# Interface replacements in a nanobody directed at CpaE

The target is the pilus assembly protein CpaE from Actinomycetes, possibly a single domain of it.

Target sequence: MITVEQAKRLRKAGALWVPGAGDRFLVPDRDMDDDVFVVSDMTVEVHDYPGGKVIGFNGTTEWALDSIEQREVIWLPREEQLRTLLGNQFVSLTATGDGYTVRTQAGEYTATDAEQAYAEALLDLLEG

Starting nanobody sequence: QVQLQESGGGLVQAGGSLRLSCTASGRTSSLSSMGWFRQAPGKEREFVATVLLSNGIADYADSVKGRFTISRDNAKNTVYLQMNSLKPEDTAVYYCAASKIGLVYLESHYNYWGQGTQVTVSS

Every structure and every statement about binding comes from computation rather than measurement.

## CDR2 and CDR3 against the target surface

The first variant carries three replacements, D59→L/L103→W/H109→V, with residues numbered sequentially along each chain. In the starting nanobody, D59 of CDR2 rests against target V18. In CDR3, L103 lies against target L16 and shares a main-chain hydrogen bond with it, while H109 bonds to the backbone of target A13 and L126 and also packs against L126. There is reason to expect that this combination makes binding weaker, so the starting design remains the incumbent, the best design so far. The variant cannot be placed reliably on the target, and the loss cannot be divided among its replacements.

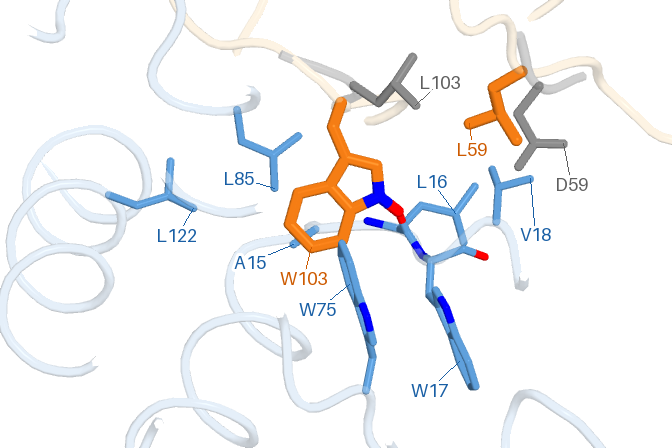
Binder replacements L103→W and D59→L near target L16, W17, V18 and L85, with old side chains in gray, new ones in orange and target residues in blue. Here and below, any dashes link polar atoms that lie close in one sampled model; the description keeps to bonds found in a majority of the models.

H109→Y changes only the histidine that bonds to target A13 and L126. The variant is predicted to lose much of its affinity for the target. Its contacts are uncertain, but tyrosine is longer than histidine and carries its polar group at the far end of the ring, so it may be unable to meet the same backbone atoms without crowding them.

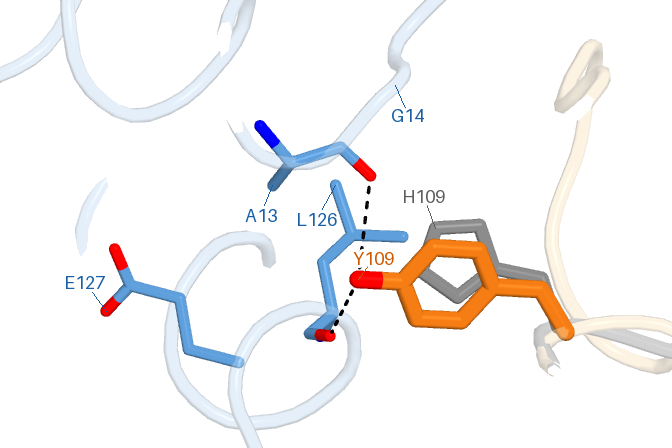
Binder replacement H109→Y with target A13, G14, L126 and E127.

L103→Y puts an aromatic ring in place of the leucine that lies along target L16. Relative to the incumbent, it is predicted to bind worse. No dependable model of the complex emerges. Tyrosine has the same main-chain groups as leucine, so the likelier difficulty is a side chain too large to let the two backbones meet.

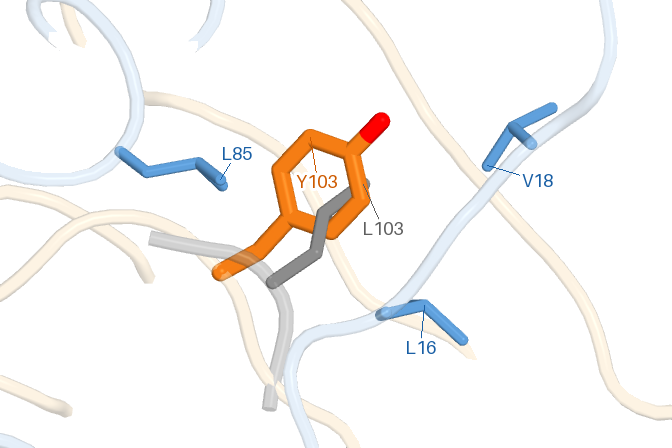
Binder position 103, changed from leucine to tyrosine, beside target L16, V18 and L85.

In CDR2, L52→F enlarges a leucine that touches target T84. The variant behaves in the predictions as a compromised binder. Its position on the target is unresolved; since both residues are hydrophobic, the size or flat shape of the ring is a plausible cause.

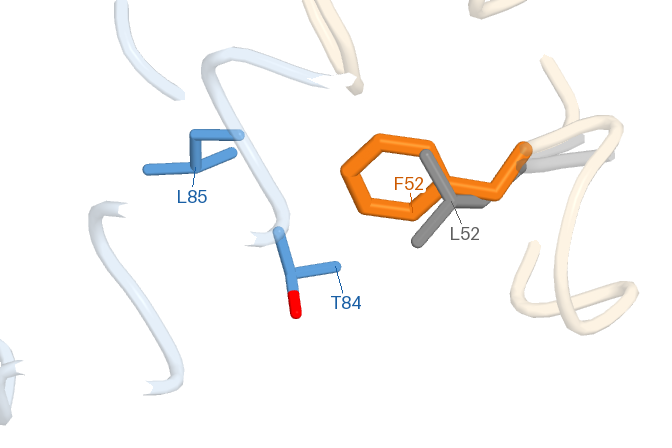
Binder replacement L52→F next to target T84 and L85.

## Contacts around target L85, N88 and V18

S29→D/D59→N/G102→Q alters all three loops. The incumbent's S29 has a backbone hydrogen bond with target N88, its D59 touches target V18, and its G102 bonds to target L85, main chain to main chain. For this combination, the computed binding verdict is strongly unfavorable. There is no trustworthy structure to interpret. Adding a side chain where glycine closely approaches the target is a reasonable suspect, although either of the other replacements could contribute.

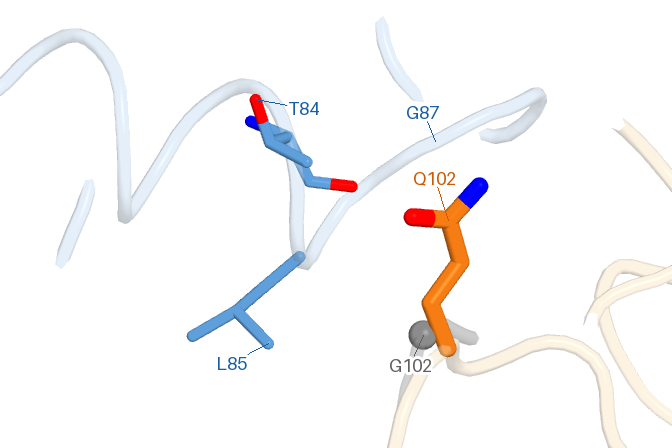
Binder replacement G102→Q with target T84, L85 and G87.

D59→L, now made alone, offers target V18 a hydrophobic neighbor in place of aspartate. There is reason to expect that it weakens binding. The new contacts cannot be established, but a nearby valine is evidently not enough reason to choose leucine. Target K53 is also close, and the aspartate's negative charge may be useful there.

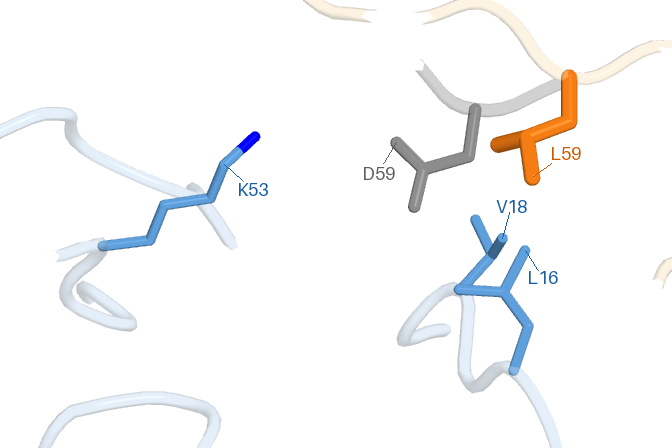
Binder replacement D59→L among target L16, V18 and K53.

S32→P replaces a CDR1 serine that hydrogen-bonds to the backbone of target N88. The variant is expected to lose affinity. Although its bound arrangement is unclear, proline lacks the serine hydroxyl and restricts the main chain, and either property could disturb this contact.

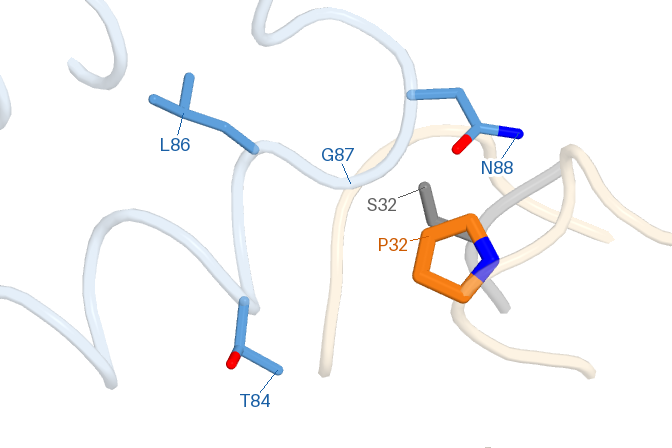
Binder replacement S32→P near target T84, L86, G87 and N88.

G102→F adds a large hydrophobic side chain to the residue whose backbone pairs with target L85. Relative to the incumbent, it is predicted to bind far worse, and no convincing complex is obtained. The surrounding target surface is rich in leucine, yet there may be no room for a ring. Glycine probably allows a close approach, or a backbone conformation, that larger residues cannot reproduce, which would also fit the earlier variant containing G102→Q.

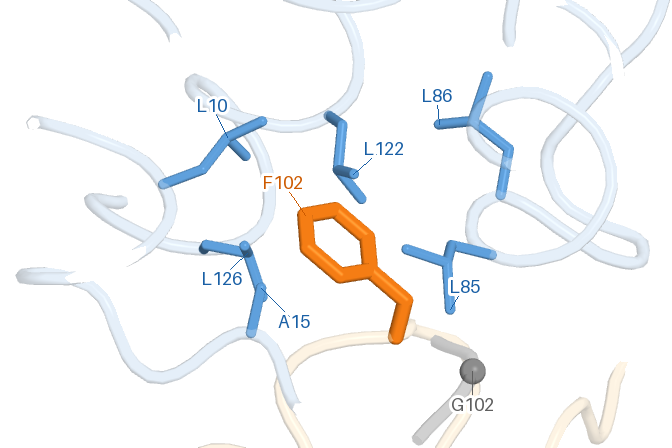
Binder replacement G102→F, laid onto the earlier design's pose, among target L10, A15, L85, L86, L122 and L126.

S29→T/D59→T/V104→I changes the serine bonded to target N88, the aspartate against target V18, and a CDR3 valine that only grazes target G14, L16 and L126. In the calculations, the variant behaves as a poorer binder. Its contacts are unresolved and no replacement is isolated. Like every variant so far that removes D59, however, it is consistent with a preference for the acid at that position.

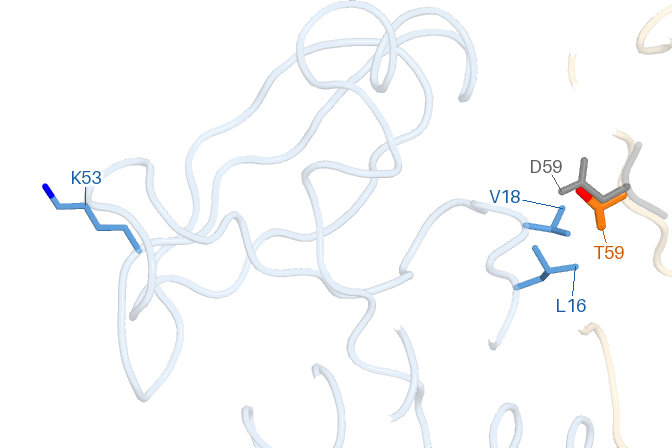
Binder replacement D59→T beside target L16, V18 and K53.

## CDR3 along target K12 to L16, and the neighboring loops

L106→K exchanges a leucine resting on target G14 for a flexible, positively charged residue. Here the predicted binding verdict is favorable, and the variant becomes the incumbent. K106 lies across target A13 and G14 and hydrogen-bonds to the backbone of target K12. A target helix ends in this region, and such ends commonly expose carbonyl oxygens. Lysine may suit the site because its hydrocarbon stem preserves packing while its amino group reaches toward those oxygens.

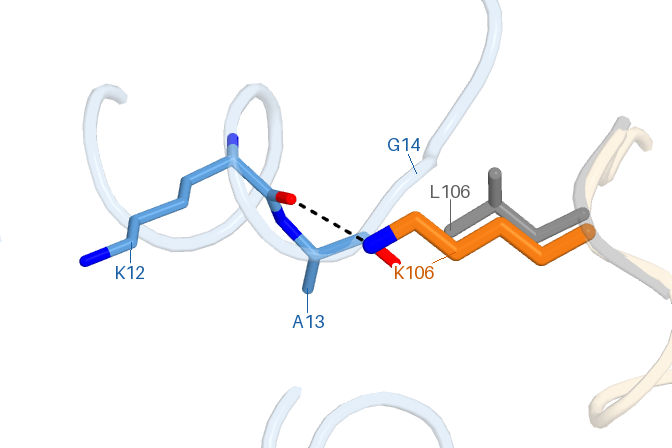
Binder replacement L106→K with target K12, A13 and G14.

On this new background, V104→G removes the side chain that makes only glancing contact with target G14, L16 and L126. There is reason to expect that this makes binding much weaker. No reliable complex results, and the valine's sparse contacts do not explain so large an effect. It may support the shape of CDR3, which glycine would leave more flexible.

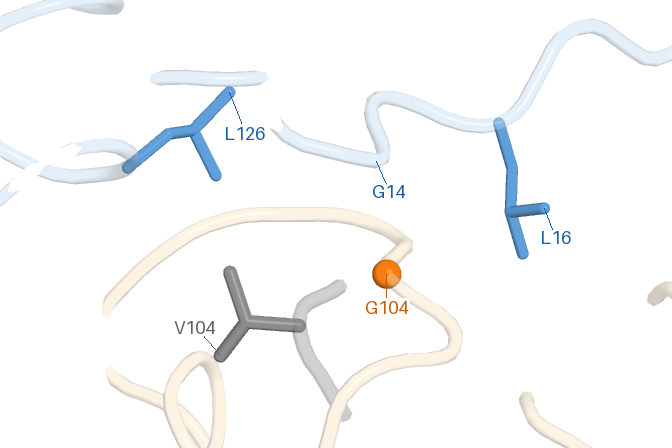
Binder replacement V104→G near target G14, L16 and L126.

S99→A removes the hydroxyl from a CDR3 residue that has no consistent contact with the target. The variant is predicted to keep about the affinity of the incumbent and is not carried forward. Alanine likewise stays clear of the target, which probably explains the tolerance. Elsewhere, binder L103 ceases to pack against target L16, at no evident cost.

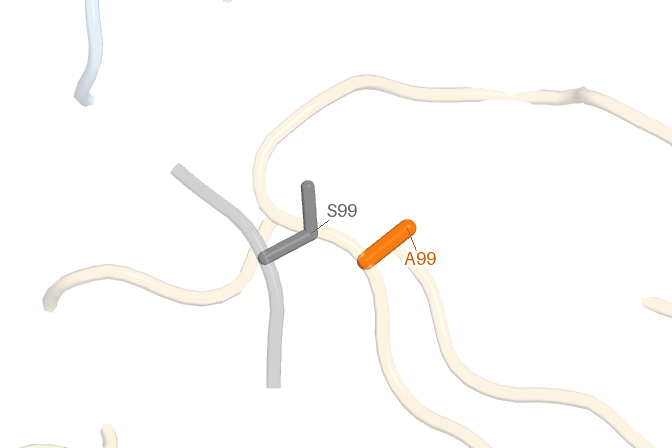
Binder replacement S99→A, with no target residue close enough to be drawn.

S29→E/S32→N/Y105→D replaces both CDR1 serines that bond to target N88, together with a CDR3 tyrosine lying over target G14 and L16. Relative to the incumbent, it is predicted to bind better, and all three replacements are carried forward. E29 keeps the backbone hydrogen bond with target N88, while N32 bonds to the backbone of target T84 and L85. D105 still touches target L16 and gains a main-chain bond with target G14, although binder L103 loses its packing on L16. The longer amide at 32 and the added backbone pairing at 105 could each help, but their effects cannot be separated from each other or from that of E29.

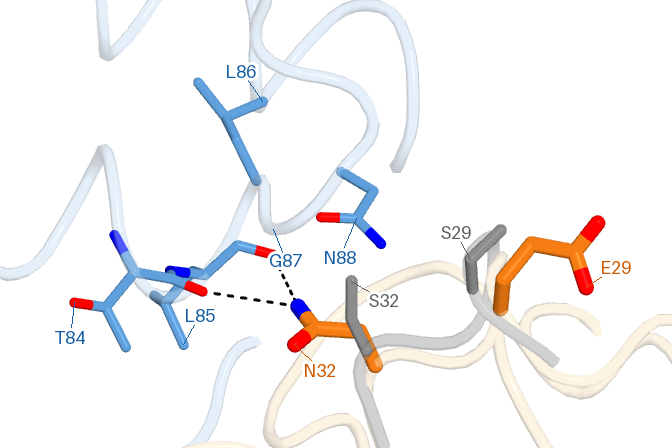
Binder replacements S32→N and S29→E along target T84 to N88.

T50→S/L52→H/L103→I changes two CDR2 residues that now lightly brush target L16 and T84, respectively, and the leucine that bonds to the backbone of target L16 and presently packs against target L85. The variant behaves computationally as a severely compromised binder, with no well-defined position on the target. Branching next to the main chain at 103 might hinder backbone pairing, and histidine might fit poorly at 52. Neither explanation is isolated, though the earlier single replacements also favor leucine at both positions.

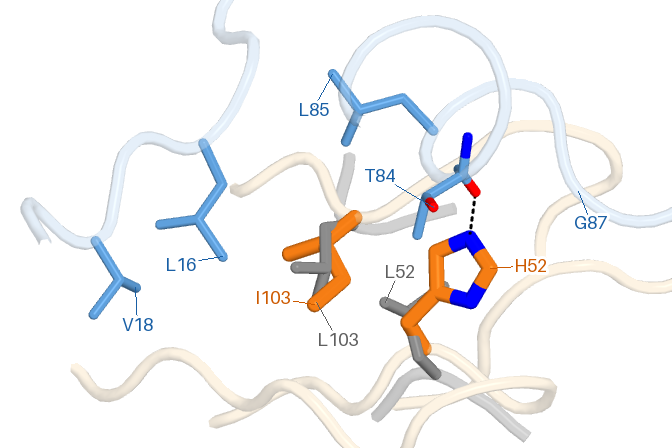
Binder replacements L103→I and L52→H with target L16, V18, T84, L85 and G87.

H109→N places a smaller polar residue where, in the current incumbent, histidine packs against target L126 and bonds to its backbone. The computed binding verdict is favorable, and this variant takes over as the incumbent. N109 hydrogen-bonds to the backbone of target A13. Binder V104 also settles against target G14, while binder L103 no longer packs on target L85. A compact amide may retain hydrogen bonding while letting the loop seat differently. That reading fits the predicted losses with bulky tyrosine and, less directly, with the combination containing nonpolar valine.

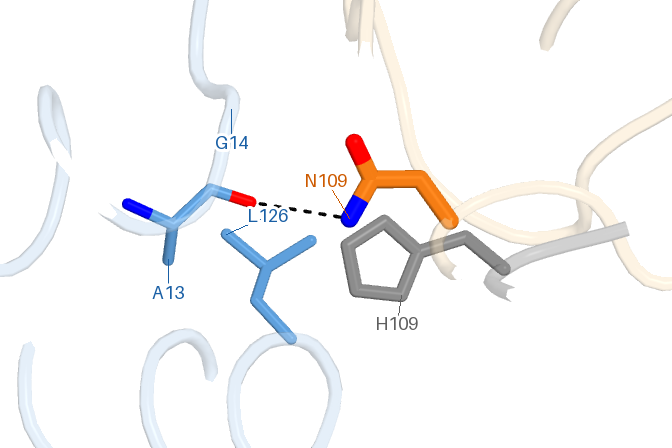
Binder replacement H109→N near target A13, G14 and L126.

## Side chains facing target G14, L16 and V18

D105→L substitutes a hydrophobic residue for the aspartate that touches target L16 and shares a main-chain bond with target G14. There is reason to expect that this makes binding far weaker. Leucine nevertheless keeps that bond and packs against both target residues. Binder N109 gains contact with target L126, and binder V104 loses its packing on target G14. These changes do not account for the size of the loss. A small or acidic side chain may be preferable here, which would agree with the result for the combination containing Y105→D.

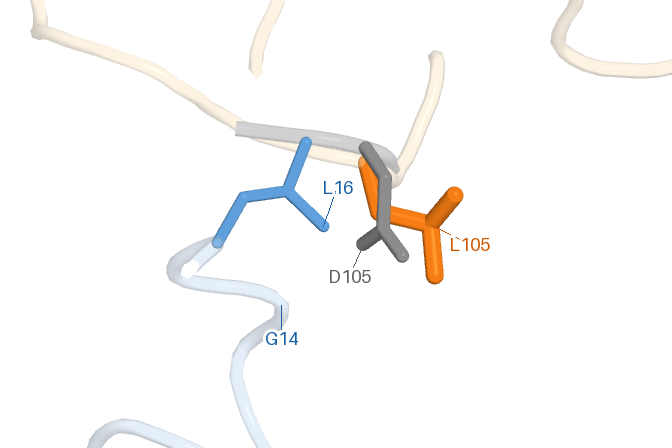
Binder replacement D105→L against target G14 and L16.

K106→E reverses the charge of the lysine, which in the incumbent lies over target A13 and G14 but no longer shows its bond to target K12. The variant is predicted to lose a great deal of affinity. Glutamate hardly reaches target A13 and G14, and a new contact between binder F47 and target L16 apparently does not compensate. Carbonyl oxygens at the helix end would tend to repel a carboxylate, consistent with predictions that favor lysine over leucine and strongly over glutamate.

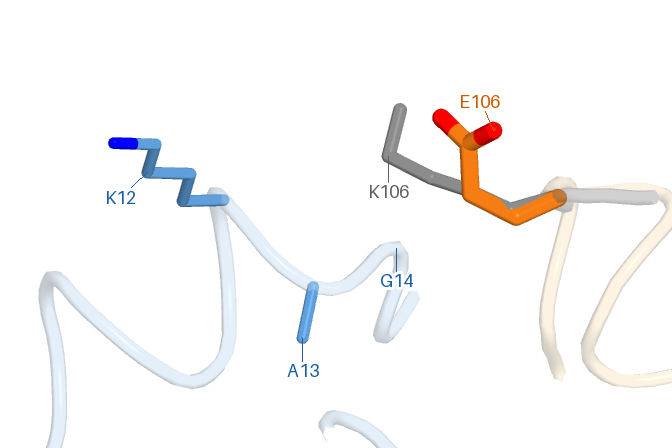
Binder replacement K106→E beside target K12, A13 and G14.

I57→L shifts the branch point of a CDR2 side chain that rests on target V18. Relative to the incumbent, it is expected to bind about the same, and isoleucine is retained. Leucine also packs against target V18, and binder F47 again meets target L16. This contact appears to accept either aliphatic shape.

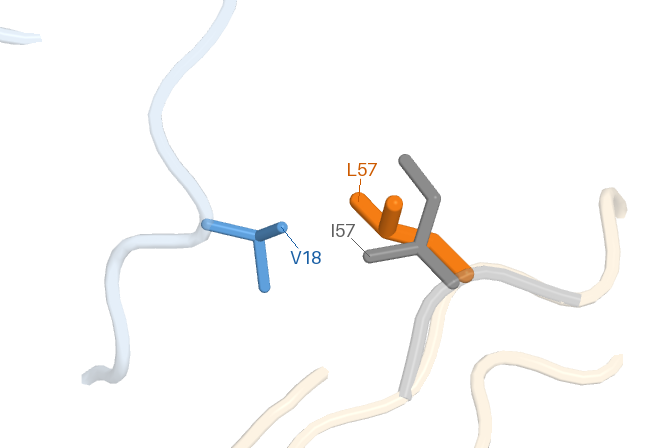
Binder replacement I57→L with target V18.

## The interface as a whole

The best design carries S29→E/S32→N/Y105→D/L106→K/H109→N. It is predicted to bind far better than the starting nanobody, although confidence in its modelled interface is only moderate.

Final nanobody sequence: QVQLQESGGGLVQAGGSLRLSCTASGRTESLNSMGWFRQAPGKEREFVATVLLSNGIADYADSVKGRFTISRDNAKNTVYLQMNSLKPEDTAVYYCAASKIGLVDKESNYNYWGQGTQVTVSS

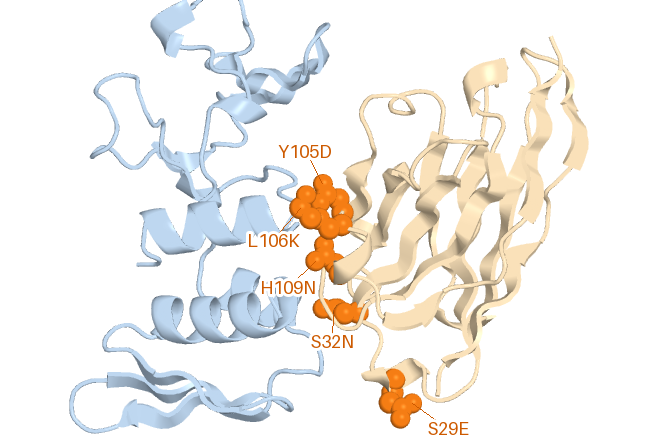
The final complex, with the target in pale blue, the binder in pale orange and the side chains that differ from the start as orange spheres.

The predictions favor a binder that recognizes CpaE largely through the target's backbone. CDR3 carries most of the interface, with G102, L103 and D105 making main-chain bonds to target L85, L16 and G14, respectively. Glycine is preferred at 102 and leucine at 103, and valine at 104 appears important despite its modest contacts. Binder I101 supplies hydrophobic packing against target L125 and L126, although no alternative is tested there.

Around target A13 and G14, the favored binder side chains are polar: aspartate at 105, a positively charged lysine at 106 and a compact amide at 109. In CDR1, N32 bonds to the backbone of target T84 and L85 and E29 maintains the link to target N88, though support for these two comes only from their combination with D105. In CDR2, the predictions favor leucine at 52, either isoleucine or leucine at 57, and aspartate at 59, which in the final model touches target V18 and forms a salt bridge with target K53.

The same predictions advise against large aromatic residues at binder positions 52, 102, 103 and 109, proline at 32, glycine at 104 and a negative charge at 106. They also disfavor exchanging the aspartates at 59 and 105 for leucine, even though each lies against a hydrophobic residue of the target.